Scientist: The target is a TcaA NTF2-like domain-containing protein from Bacillaceae, with this sequence: MKIKNWAIVFLLSTLVLTGCGDDIGELSDVSEQEVEDVSLFIKEYKEQLVDAVNGGRFNDVEPYLVANTTFYHLVRRYVSDLQNNKRLTLVEQTVLDVKINEHNEYYAHVNEIEETEDKFGQIETIPLDISYVLLPYQDSYRIVTIIKNEQ

The starting design is an 84-residue minibinder: GYREILVRALENVEALLQVDPGELTGPVDSADSFFKLADVLHTFERAVRTGSEDLKNQVREKLEKLNEEELQVAIMVLQDVLAQ

Computed backbone of the complex, before any changes:
């Protein structure tokens, strides 16, 4: 019996209450202005993320994230871990579409190409087909999570 | 509530692993691990919010696909949420 299996069992025990379920719901189009605003936000987020990894600070990424979510802390740890080991370059970013669900969550479908260079000079090229999930916040947005889309 | 249940679950995991909470380690230094962790943790949050048995089953399956280091990161992230 693996210890990992017992750890999973204990974590699953937290999933205890039946609520009225929220699902993603139906996606609908957004205005051209909203596509532009979301696209700029995502571009700025990636610029700050790349800067943070390459010698900057997670503090500059923080305003783009919904505070104190699992995603927030995952990004914080990711930035910290990459800072020690790798340089990050965003080679390409293309926003393909932006939609909104019934719960006021924006879904932005984006293709990115990233490169990482480790301390030995080895380069990895990382194509990403992803969706940013955003909530409106004040006059801008905050990221809830990023979903890797599957073919 | 939910926080109390999560605290107890994490205490059981720590006891099972026989580790100090400050001794959990695991890097998130690849895009593959980052997106796997983002997926399972978001699915976990959705399962908590909705109580969906389908999402609970998805969480189980996704946790089973994590390696030991990735599972430690998932635990640490949940601890980070609780510490705030």
């Amino acid at each position: 019996m693996k210890i990992k299996n017992w750890a999973i069992v204990f974590l699953l025990s937290t999933l205890v209450l039946t609520g009225c379920g929220d699902d993603i719901g139906e996606l609908s189009d957004v205005s051209e202005q909203e596509v532009e605003d979301v696209s700029l936000f995502i571009k700025e987020y990636k610029e700050q993320l790349v800067d943070a990894v390459n010698g900057g600070r997670f503090n500059d990424v923080e305003p783009y994230l919904v505070a104190n979510t699992t995603f927030y802390h995952l990004v914080r740890r990711y930035v910290s871990d990459l800072q020690n080991n790798k340089r990050l370059t965003l080679v390409e970013q293309t926003v393909l579409d932006v939609k909104i669900n019934e719960h006021n969550e924006y879904y932005a479908h984006v293709n990115e190409i990233e490169e990482t260079e480790d301390k030995f000079g080895q380069i990895e090229t990382i194509p990403l087909d992803i969706s940013y999930v955003l909530l409106p916040y004040q006059d801008s947005y905050r990221i809830v999570t990023i979903i890797k889309n599957e073919q | 509530g939910y926080r109390e249940i999560l605290v107890r679950a994490l205490e059981n995991v720590e006891a099972l692993l026989q580790v100090d909470p400050g001794e959990l380690t695991g890097p998130v230094d690849s895009a593959d691990s980052f997106f796997k962790l983002a997926d399972v943790l978001h699915t976990f949050e959705r399962a908590v919010r909705t109580g969906s048995e389908d999402l609970k089953n998805q969480v189980r399956e996704k946790l089973e696909k994590l390696n030991e280091e990735e599972l430690q990161v998932a635990i640490m992230v949940l601890q980070d949420v609780l510490a705030q």

Where does it sit?

Colleague: All the structures and binding effects here come from prediction, with no laboratory measurement behind them. The binder's third helix lies across the target's helical Thr70, Phe71, Leu74, Val75 and Tyr78 and reaches strand residues such as Ile130 and Ile146. Its fifth helix meets the target's His73, Arg76 and Arg77, while its first, second and fourth surround the target's greasy N-terminal helix.

Scientist: What happens with tyrosine 2 to phenylalanine and leucine 6 to phenylalanine?

Colleague: Predicted binding is about the same. Both first-helix residues originally rest against the target's Thr14, and neither phenylalanine holds a steady contact, which suggests that this patch contributes little. The starting design remains the current lead.

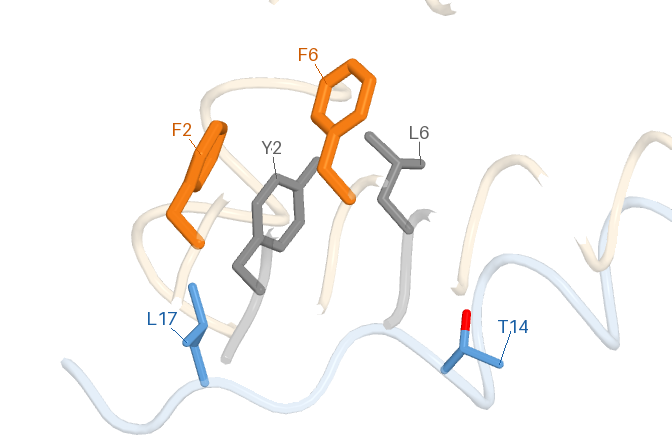
Tyrosine 2 to phenylalanine and leucine 6 to phenylalanine near the target's Thr14 and Leu17, with old side chains gray, new ones orange and target residues blue. Here and below, any dashes link polar atoms that lie close in one sampled model; some don't hold up in repeat predictions, and the text doesn't count them.

Scientist: And leucine 16 to tyrosine with glutamate 64 to methionine?

Colleague: The variant is level by the score and is set aside. In the second helix, Leu16 nestles among the target's Ile3, Trp6, Ala7 and Phe10, whereas tyrosine only grazes Ala7. Fourth-helix position 64 loses its backbone hydrogen bond to the target's Lys4. Neither interaction appears essential.

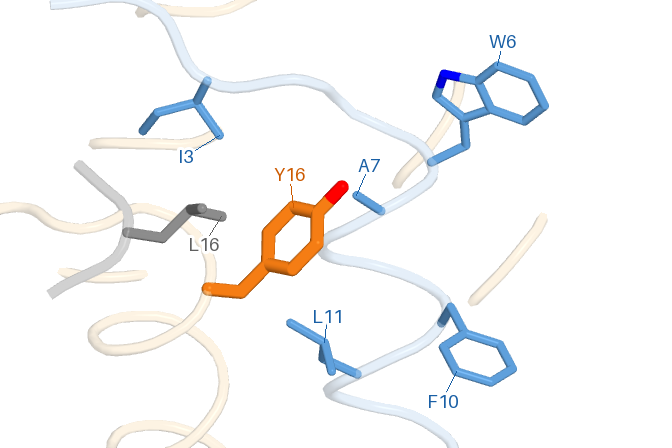
Leucine 16 to tyrosine beside the target's Ile3, Trp6, Ala7 and Phe10.

Scientist: How about isoleucine 5 to valine and glutamate 64 to serine?

Colleague: No real change in affinity is expected, so the current lead stands. The shorter valine in the first helix hardly reaches the target's Thr14, which isoleucine lies against. Serine keeps the bond to the target's Lys4, plausibly because it uses the binder's backbone.

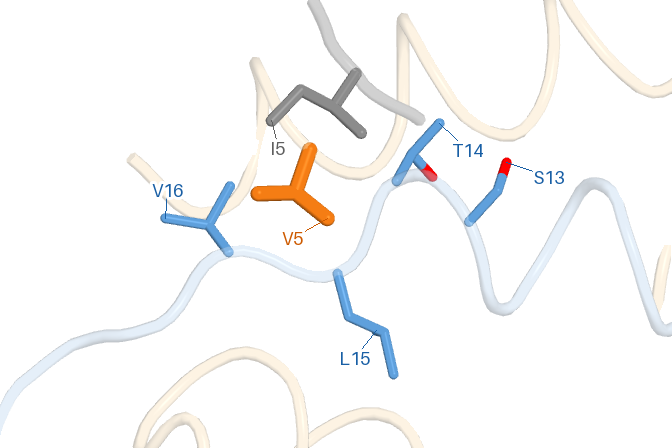
Isoleucine 5 to valine near the target's Ser13, Thr14 and Leu15.

Scientist: What does valine 28 to isoleucine do alongside lysine 56 to alanine?

Colleague: Predicted binding holds steady, and neither is kept. Loop residue 28 trades the target's Leu74 for Arg77, retaining Tyr78 and a backbone hydrogen bond to Asp81, so either branched side chain seems to fit. In the fourth helix, alanine only brushes the target's Leu15, which Lys56 leans on.

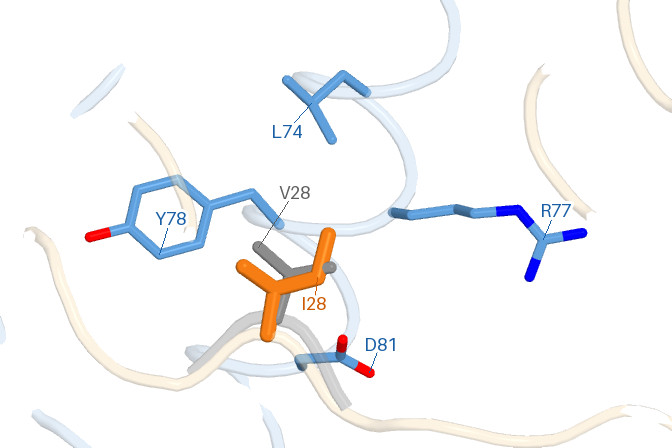
Valine 28 to isoleucine among the target's Leu74, Arg77, Tyr78 and Asp81.

Scientist: What about isoleucine 5 to histidine with alanine 38 to phenylalanine?

Colleague: That is a large predicted loss, and both are dropped. Ala38, in the third helix, sits against the target's Phe71. Phenylalanine also reaches Leu74, Val75 and Ile146, but the binder's Phe34 loses the target's Phe71, and the binder's Val28 loses Leu74 and Tyr78. I infer that the ring crowds an already filled space. His5 keeps the target's Thr14, adds Leu17 and hydrogen bonds to the Ser13 backbone, though it could still share the blame.

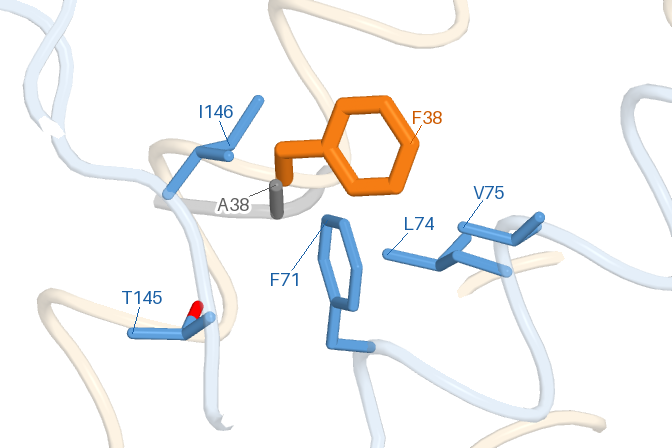
Alanine 38 to phenylalanine among the target's Phe71, Leu74, Val75 and Ile146.

Scientist: How does alanine 31 to leucine fare with leucine 63 to valine?

Colleague: They tie with the current lead by the score, and it stays. Early in the third helix, leucine extends alanine's contact with the target's Ile126 to Glu114 and Leu128. In the fourth, valine keeps the target's Ile8 but loses Leu11. The effects may cancel, or both may be small.

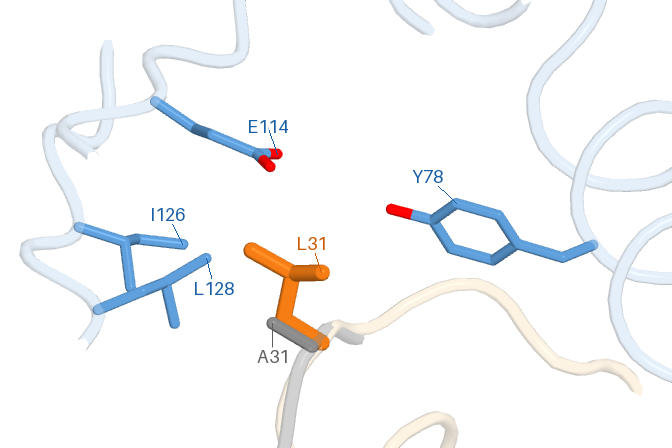
Alanine 31 to leucine beside the target's Glu114, Ile126 and Leu128.

Scientist: And alanine 31 to serine with leucine 71 to phenylalanine?

Colleague: Again, no predicted gain or loss, and nothing carries forward. Serine still touches the target's Ile126, so position 31 looks tolerant. The fifth-helix ring adds the target's Ala7 and Ile8 to leucine's contact with Lys4, without evident benefit.

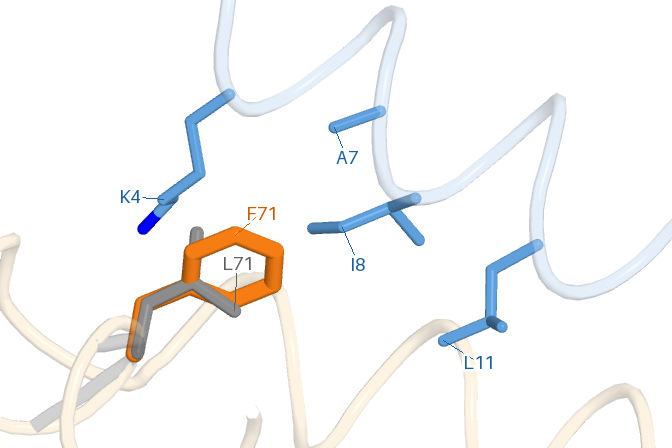
Leucine 71 to phenylalanine beside the target's Lys4, Ala7 and Ile8.

Scientist: What comes of leucine 6 to lysine and proline 27 to glutamate?

Colleague: This variant is predicted to bind better and becomes the current lead. Lys6 gives up the contact with the target's Thr14. In the loop, Pro27 scarcely meets the target's Asp81, while glutamate lies against it despite their shared negative charge, and the binder's Val28 gains the target's Arg77. Removing proline may let the loop settle closer, but neither mutation can be credited alone.

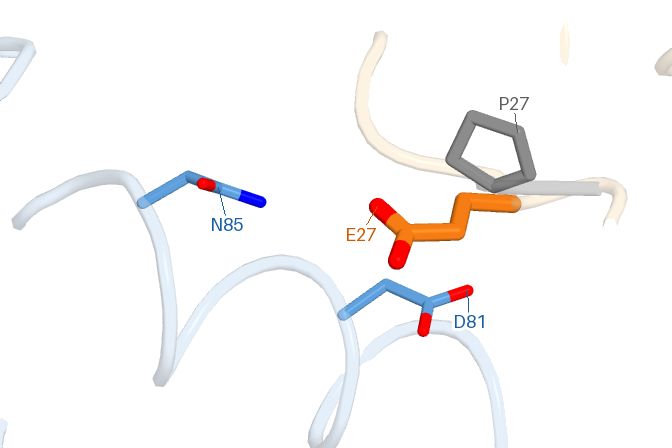
Proline 27 to glutamate near the target's Asp81 and Asn85.

Scientist: What about phenylalanine 34 to valine with leucine 66 to methionine?

Colleague: The pair is expected to reduce affinity and is discarded. Phe34, in the third helix, spans the target's Phe71, Leu74, Val75 and Tyr78, while valine reaches only Tyr78. The binder's Glu45 also loses its backbone hydrogen bond and packing with the target's Thr70. Loop residue 66 keeps its backbone bond to the target's Lys4, so an underfilled hydrophobic pocket is the likelier cause.

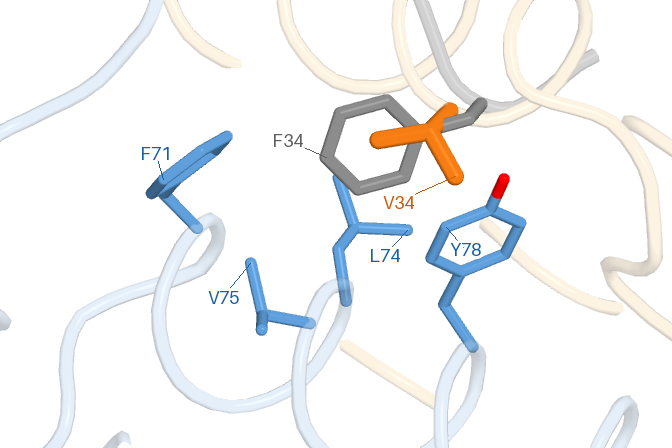
Phenylalanine 34 to valine among the target's Phe71, Leu74, Val75 and Tyr78.

Scientist: And valine 19 to tryptophan with leucine 78 to histidine?

Colleague: Predicted binding is essentially unchanged, as is the current lead. Loop residue 19 touches the target's Trp6 either way. In the fifth helix, Leu78 skims the target's Leu11 and Thr70, whereas histidine presses against Phe10, Leu11 and Thr14. More contact with this target helix does not automatically help.

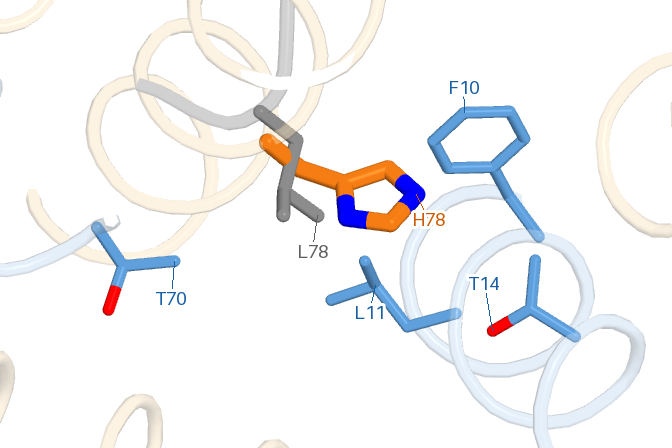
Leucine 78 to histidine beside the target's Phe10, Leu11, Thr14 and Thr70.

Scientist: What does valine 13 to proline do with glutamate 23 to methionine?

Colleague: It is a draw by the score, so neither is adopted. The pose shifts, and second-helix residue 13 moves from the target's Thr14 to Trp6. Loop residue 23 has no lasting contact in either form. Proline usually strains a helix, yet no net penalty shows here.

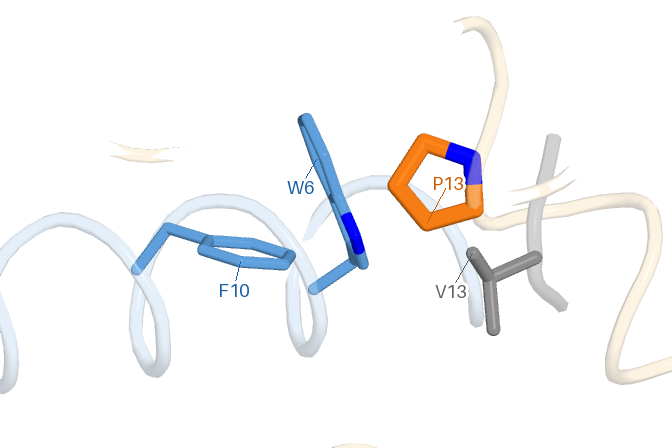
Valine 13 to proline near the target's Trp6 and Phe10, with the old binder laid onto the new pose.

Scientist: How about glutamate 27 to arginine and leucine 82 to methionine?

Colleague: Expected affinity is about the same, and the current lead holds. Arginine replaces the like-charge pairing with a salt bridge to the target's Asp81, while fifth-helix residue 82 makes no stable contact before or after. Charge pairing may be worth little here, as is common where water competes for the charges.

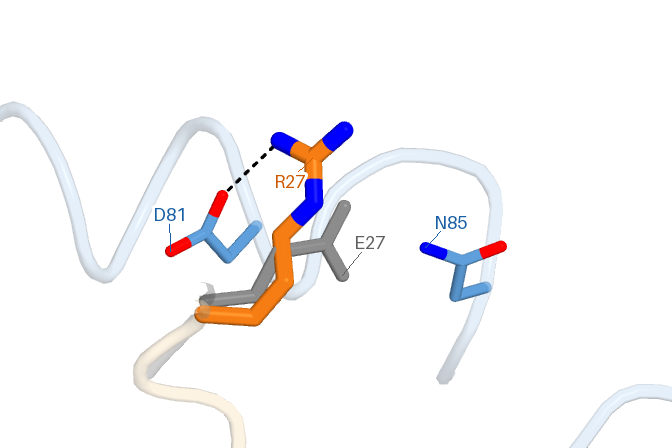
Glutamate 27 to arginine near the target's Asp81 and Asn85.

Scientist: And lysine 6 to leucine with leucine 82 to methionine?

Colleague: This variant is superior by the score and takes over as the current lead. The restored Leu6, like lysine, has no steady target contact, and Met82 only just reaches the target's Trp6 and Phe10. The pose shifts, bringing the binder's Glu14 onto the target's Ile3 and the binder's Val81 onto Phe10, while the binder's Arg49 hydrogen bonds to the target's Thr18. The effect may be indirect. Met82 gives no gain when paired with Arg27, so it cannot simply take the credit.

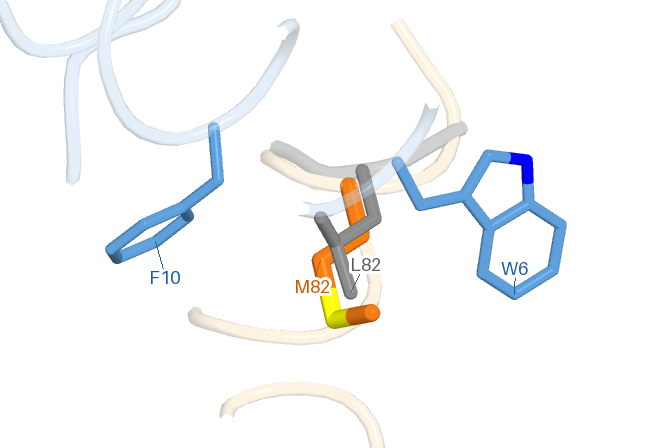
Leucine 82 to methionine near the target's Trp6 and Phe10, with the old binder laid onto the new pose.

Scientist: What happens with leucine 41 to phenylalanine and arginine 49 to alanine?

Colleague: It is predicted to bind worse, and both third-helix mutations are dropped. Residue 41 still touches the target's Thr70, but Ala49 loses arginine's contact with the target's Leu15 and hydrogen bond to Thr18, barely reaching Leu17. The pose moves, and the binder's Glu45 loses its bond to the target's Thr70 backbone. Either crowding by the ring or the loss of arginine's reach could be responsible.

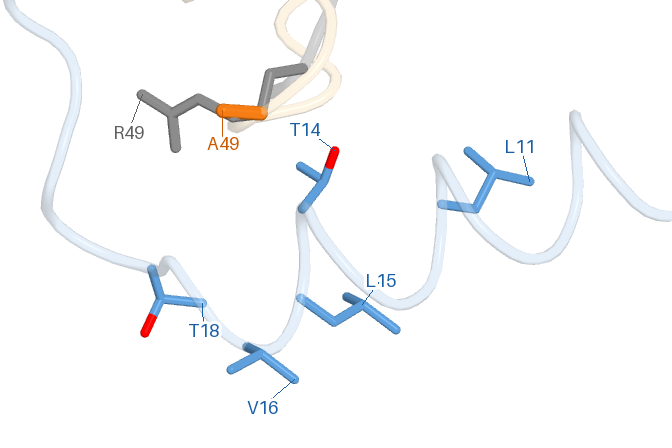
Arginine 49 to alanine near the target's Leu11, Thr14, Leu15 and Thr18.

Scientist: What about leucine 17 to lysine with phenylalanine 35 to leucine?

Colleague: Predicted binding is comparable, so the current lead stays. Second-helix residue 17 lets go of the target's Trp6. Third-helix Leu35 loses the target's Leu128 but keeps Ile130, Ile146 and Lys148, and the binder's Asp32 gains a salt bridge to that lysine. A smaller hydrophobic residue seems adequate on these strands.

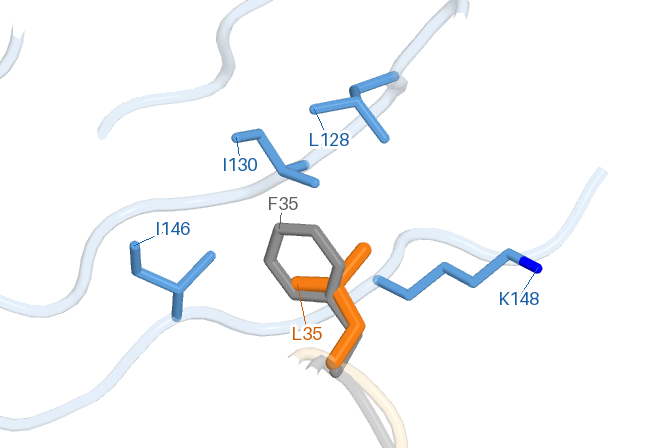
Phenylalanine 35 to leucine against the target's Leu128, Ile130, Ile146 and Lys148.

Scientist: And aspartate 80 to tyrosine with glutamine 84 to serine?

Colleague: The score is about even, and neither is retained. In the fifth helix, tyrosine keeps the target's His73 but forfeits aspartate's salt bridges to Arg76 and Arg77. At the binder's tail, serine keeps the target's Asn68 and loses His73. The bridges look dispensable, though a new hydrogen bond from the binder's Gly26 backbone to the target's Arg77 may compensate.

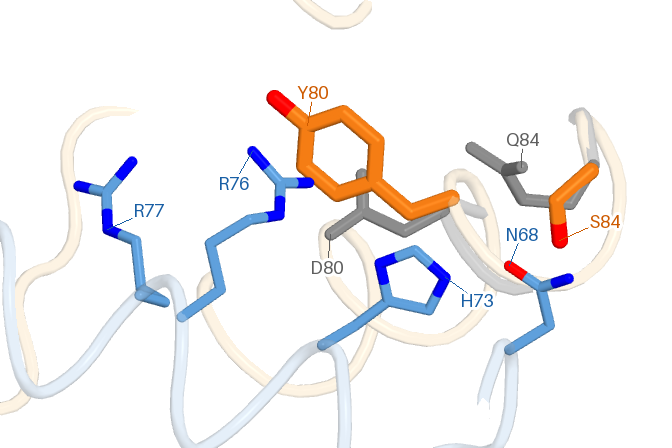
Aspartate 80 to tyrosine and glutamine 84 to serine near the target's Asn68, His73, Arg76 and Arg77.

Scientist: How does glutamate 14 to aspartate fare with leucine 41 to asparagine?

Colleague: Affinity is expected to stay much the same, leaving the current lead in place. Shortened, second-helix residue 14 leaves the target's Ile3 and grazes Trp6. Asn41 meets the target's Thr70 as leucine does, so a polar residue of similar size seems acceptable there.

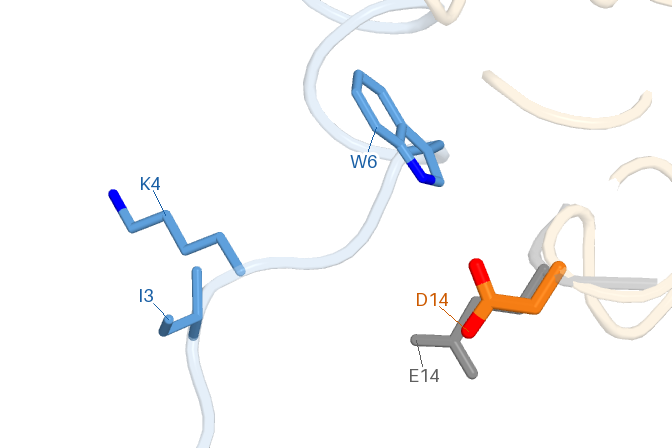
Glutamate 14 to aspartate near the target's Ile3, Lys4 and Trp6.

Scientist: What about glutamate 27 to lysine and leucine 37 to glycine?

Colleague: Predicted binding hardly moves, and neither is kept. Lysine stays against the target's Asp81 but lacks the hydrogen bond glutamate now makes to Asn85. Third-helix Gly37 nearly loses the target's Leu74, which the binder's Val28 picks up, perhaps covering the gap.

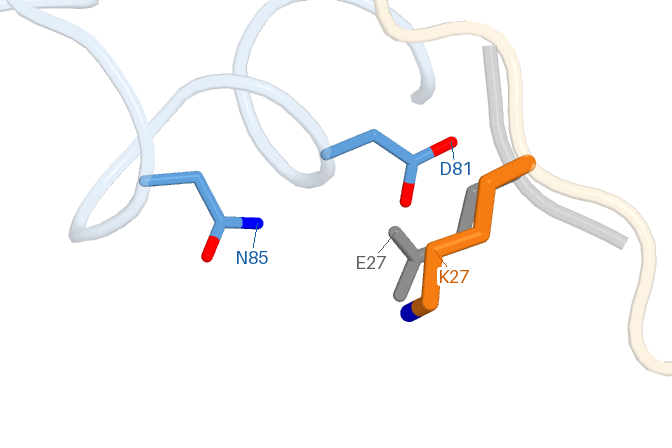
Glutamate 27 to lysine near the target's Asp81 and Asn85.

Scientist: And glutamate 14 to arginine with methionine 76 to threonine?

Colleague: This variant matches the current lead by the score and does not replace it. Arg14 has only a slight touch on the target's Ile3, where glutamate packs, and fifth-helix Thr76 keeps methionine's contact with the target's Arg77. The hydrogen bond from the binder's Arg49 to the target's Thr18 disappears, as in several other neutral variants, so that bond alone seems unimportant.

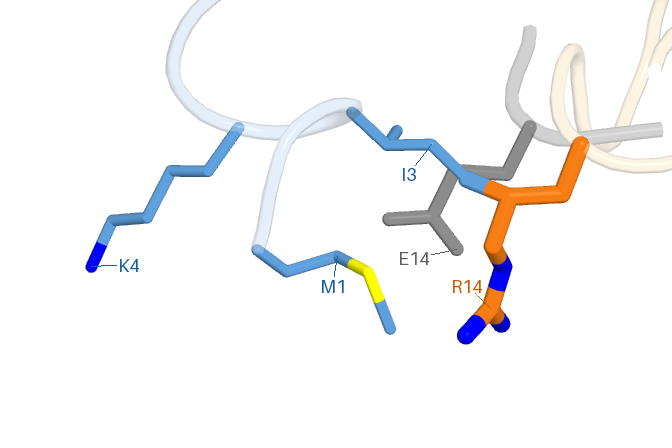
Glutamate 14 to arginine near the target's Met1, Ile3 and Lys4.

Scientist: Which design is best overall?

Colleague: The one carrying proline 27 to glutamate and leucine 82 to methionine, with Leu6 restored. It is predicted to bind far better than the start, with a confidently modelled interface. Its sequence is: GYREILVRALENVEALLQVDPGELTGEVDSADSFFKLADVLHTFERAVRTGSEDLKNQVREKLEKLNEEELQVAIMVLQDVMAQ

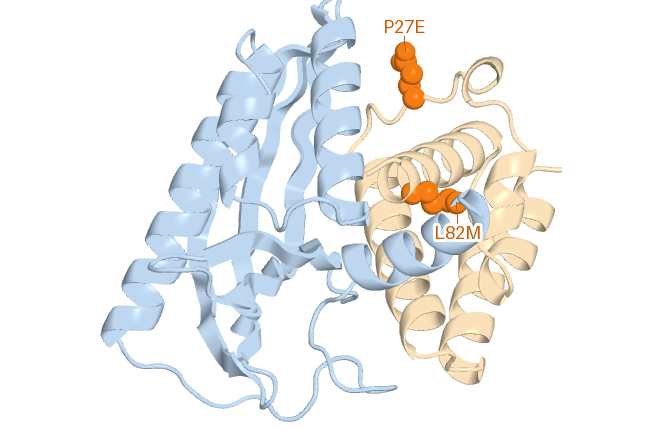
The final complex, with the target pale blue, the binder pale orange and side chains that differ from the start as orange spheres.

Scientist: So what does this target want from a binder?

Colleague: The predictions favor a third helix fitted closely to the target's Phe71, Leu74, Val75 and Tyr78. That means a large hydrophobic residue like Phe34, a small one like Ala38, and phenylalanine or leucine at 35 for the strands. The binder's Glu45 bonds to the target's Thr70 backbone, a link missing in two variants with predicted losses, and the binder's Val77 and Val81 also pack on that threonine.

In the loop, they favor a branched hydrophobic residue at 28 and a long side chain of either charge at 27 over the starting proline. Met82 with Leu6 belongs to the best combination, while many contacts with the target's N-terminal helix appear interchangeable, and salt bridges seem to add little.

They argue against shrinking 34, putting a ring at 38, or combining a bulky 41 with a short 49. Because every variant pairs two mutations, those single-position preferences remain inferences.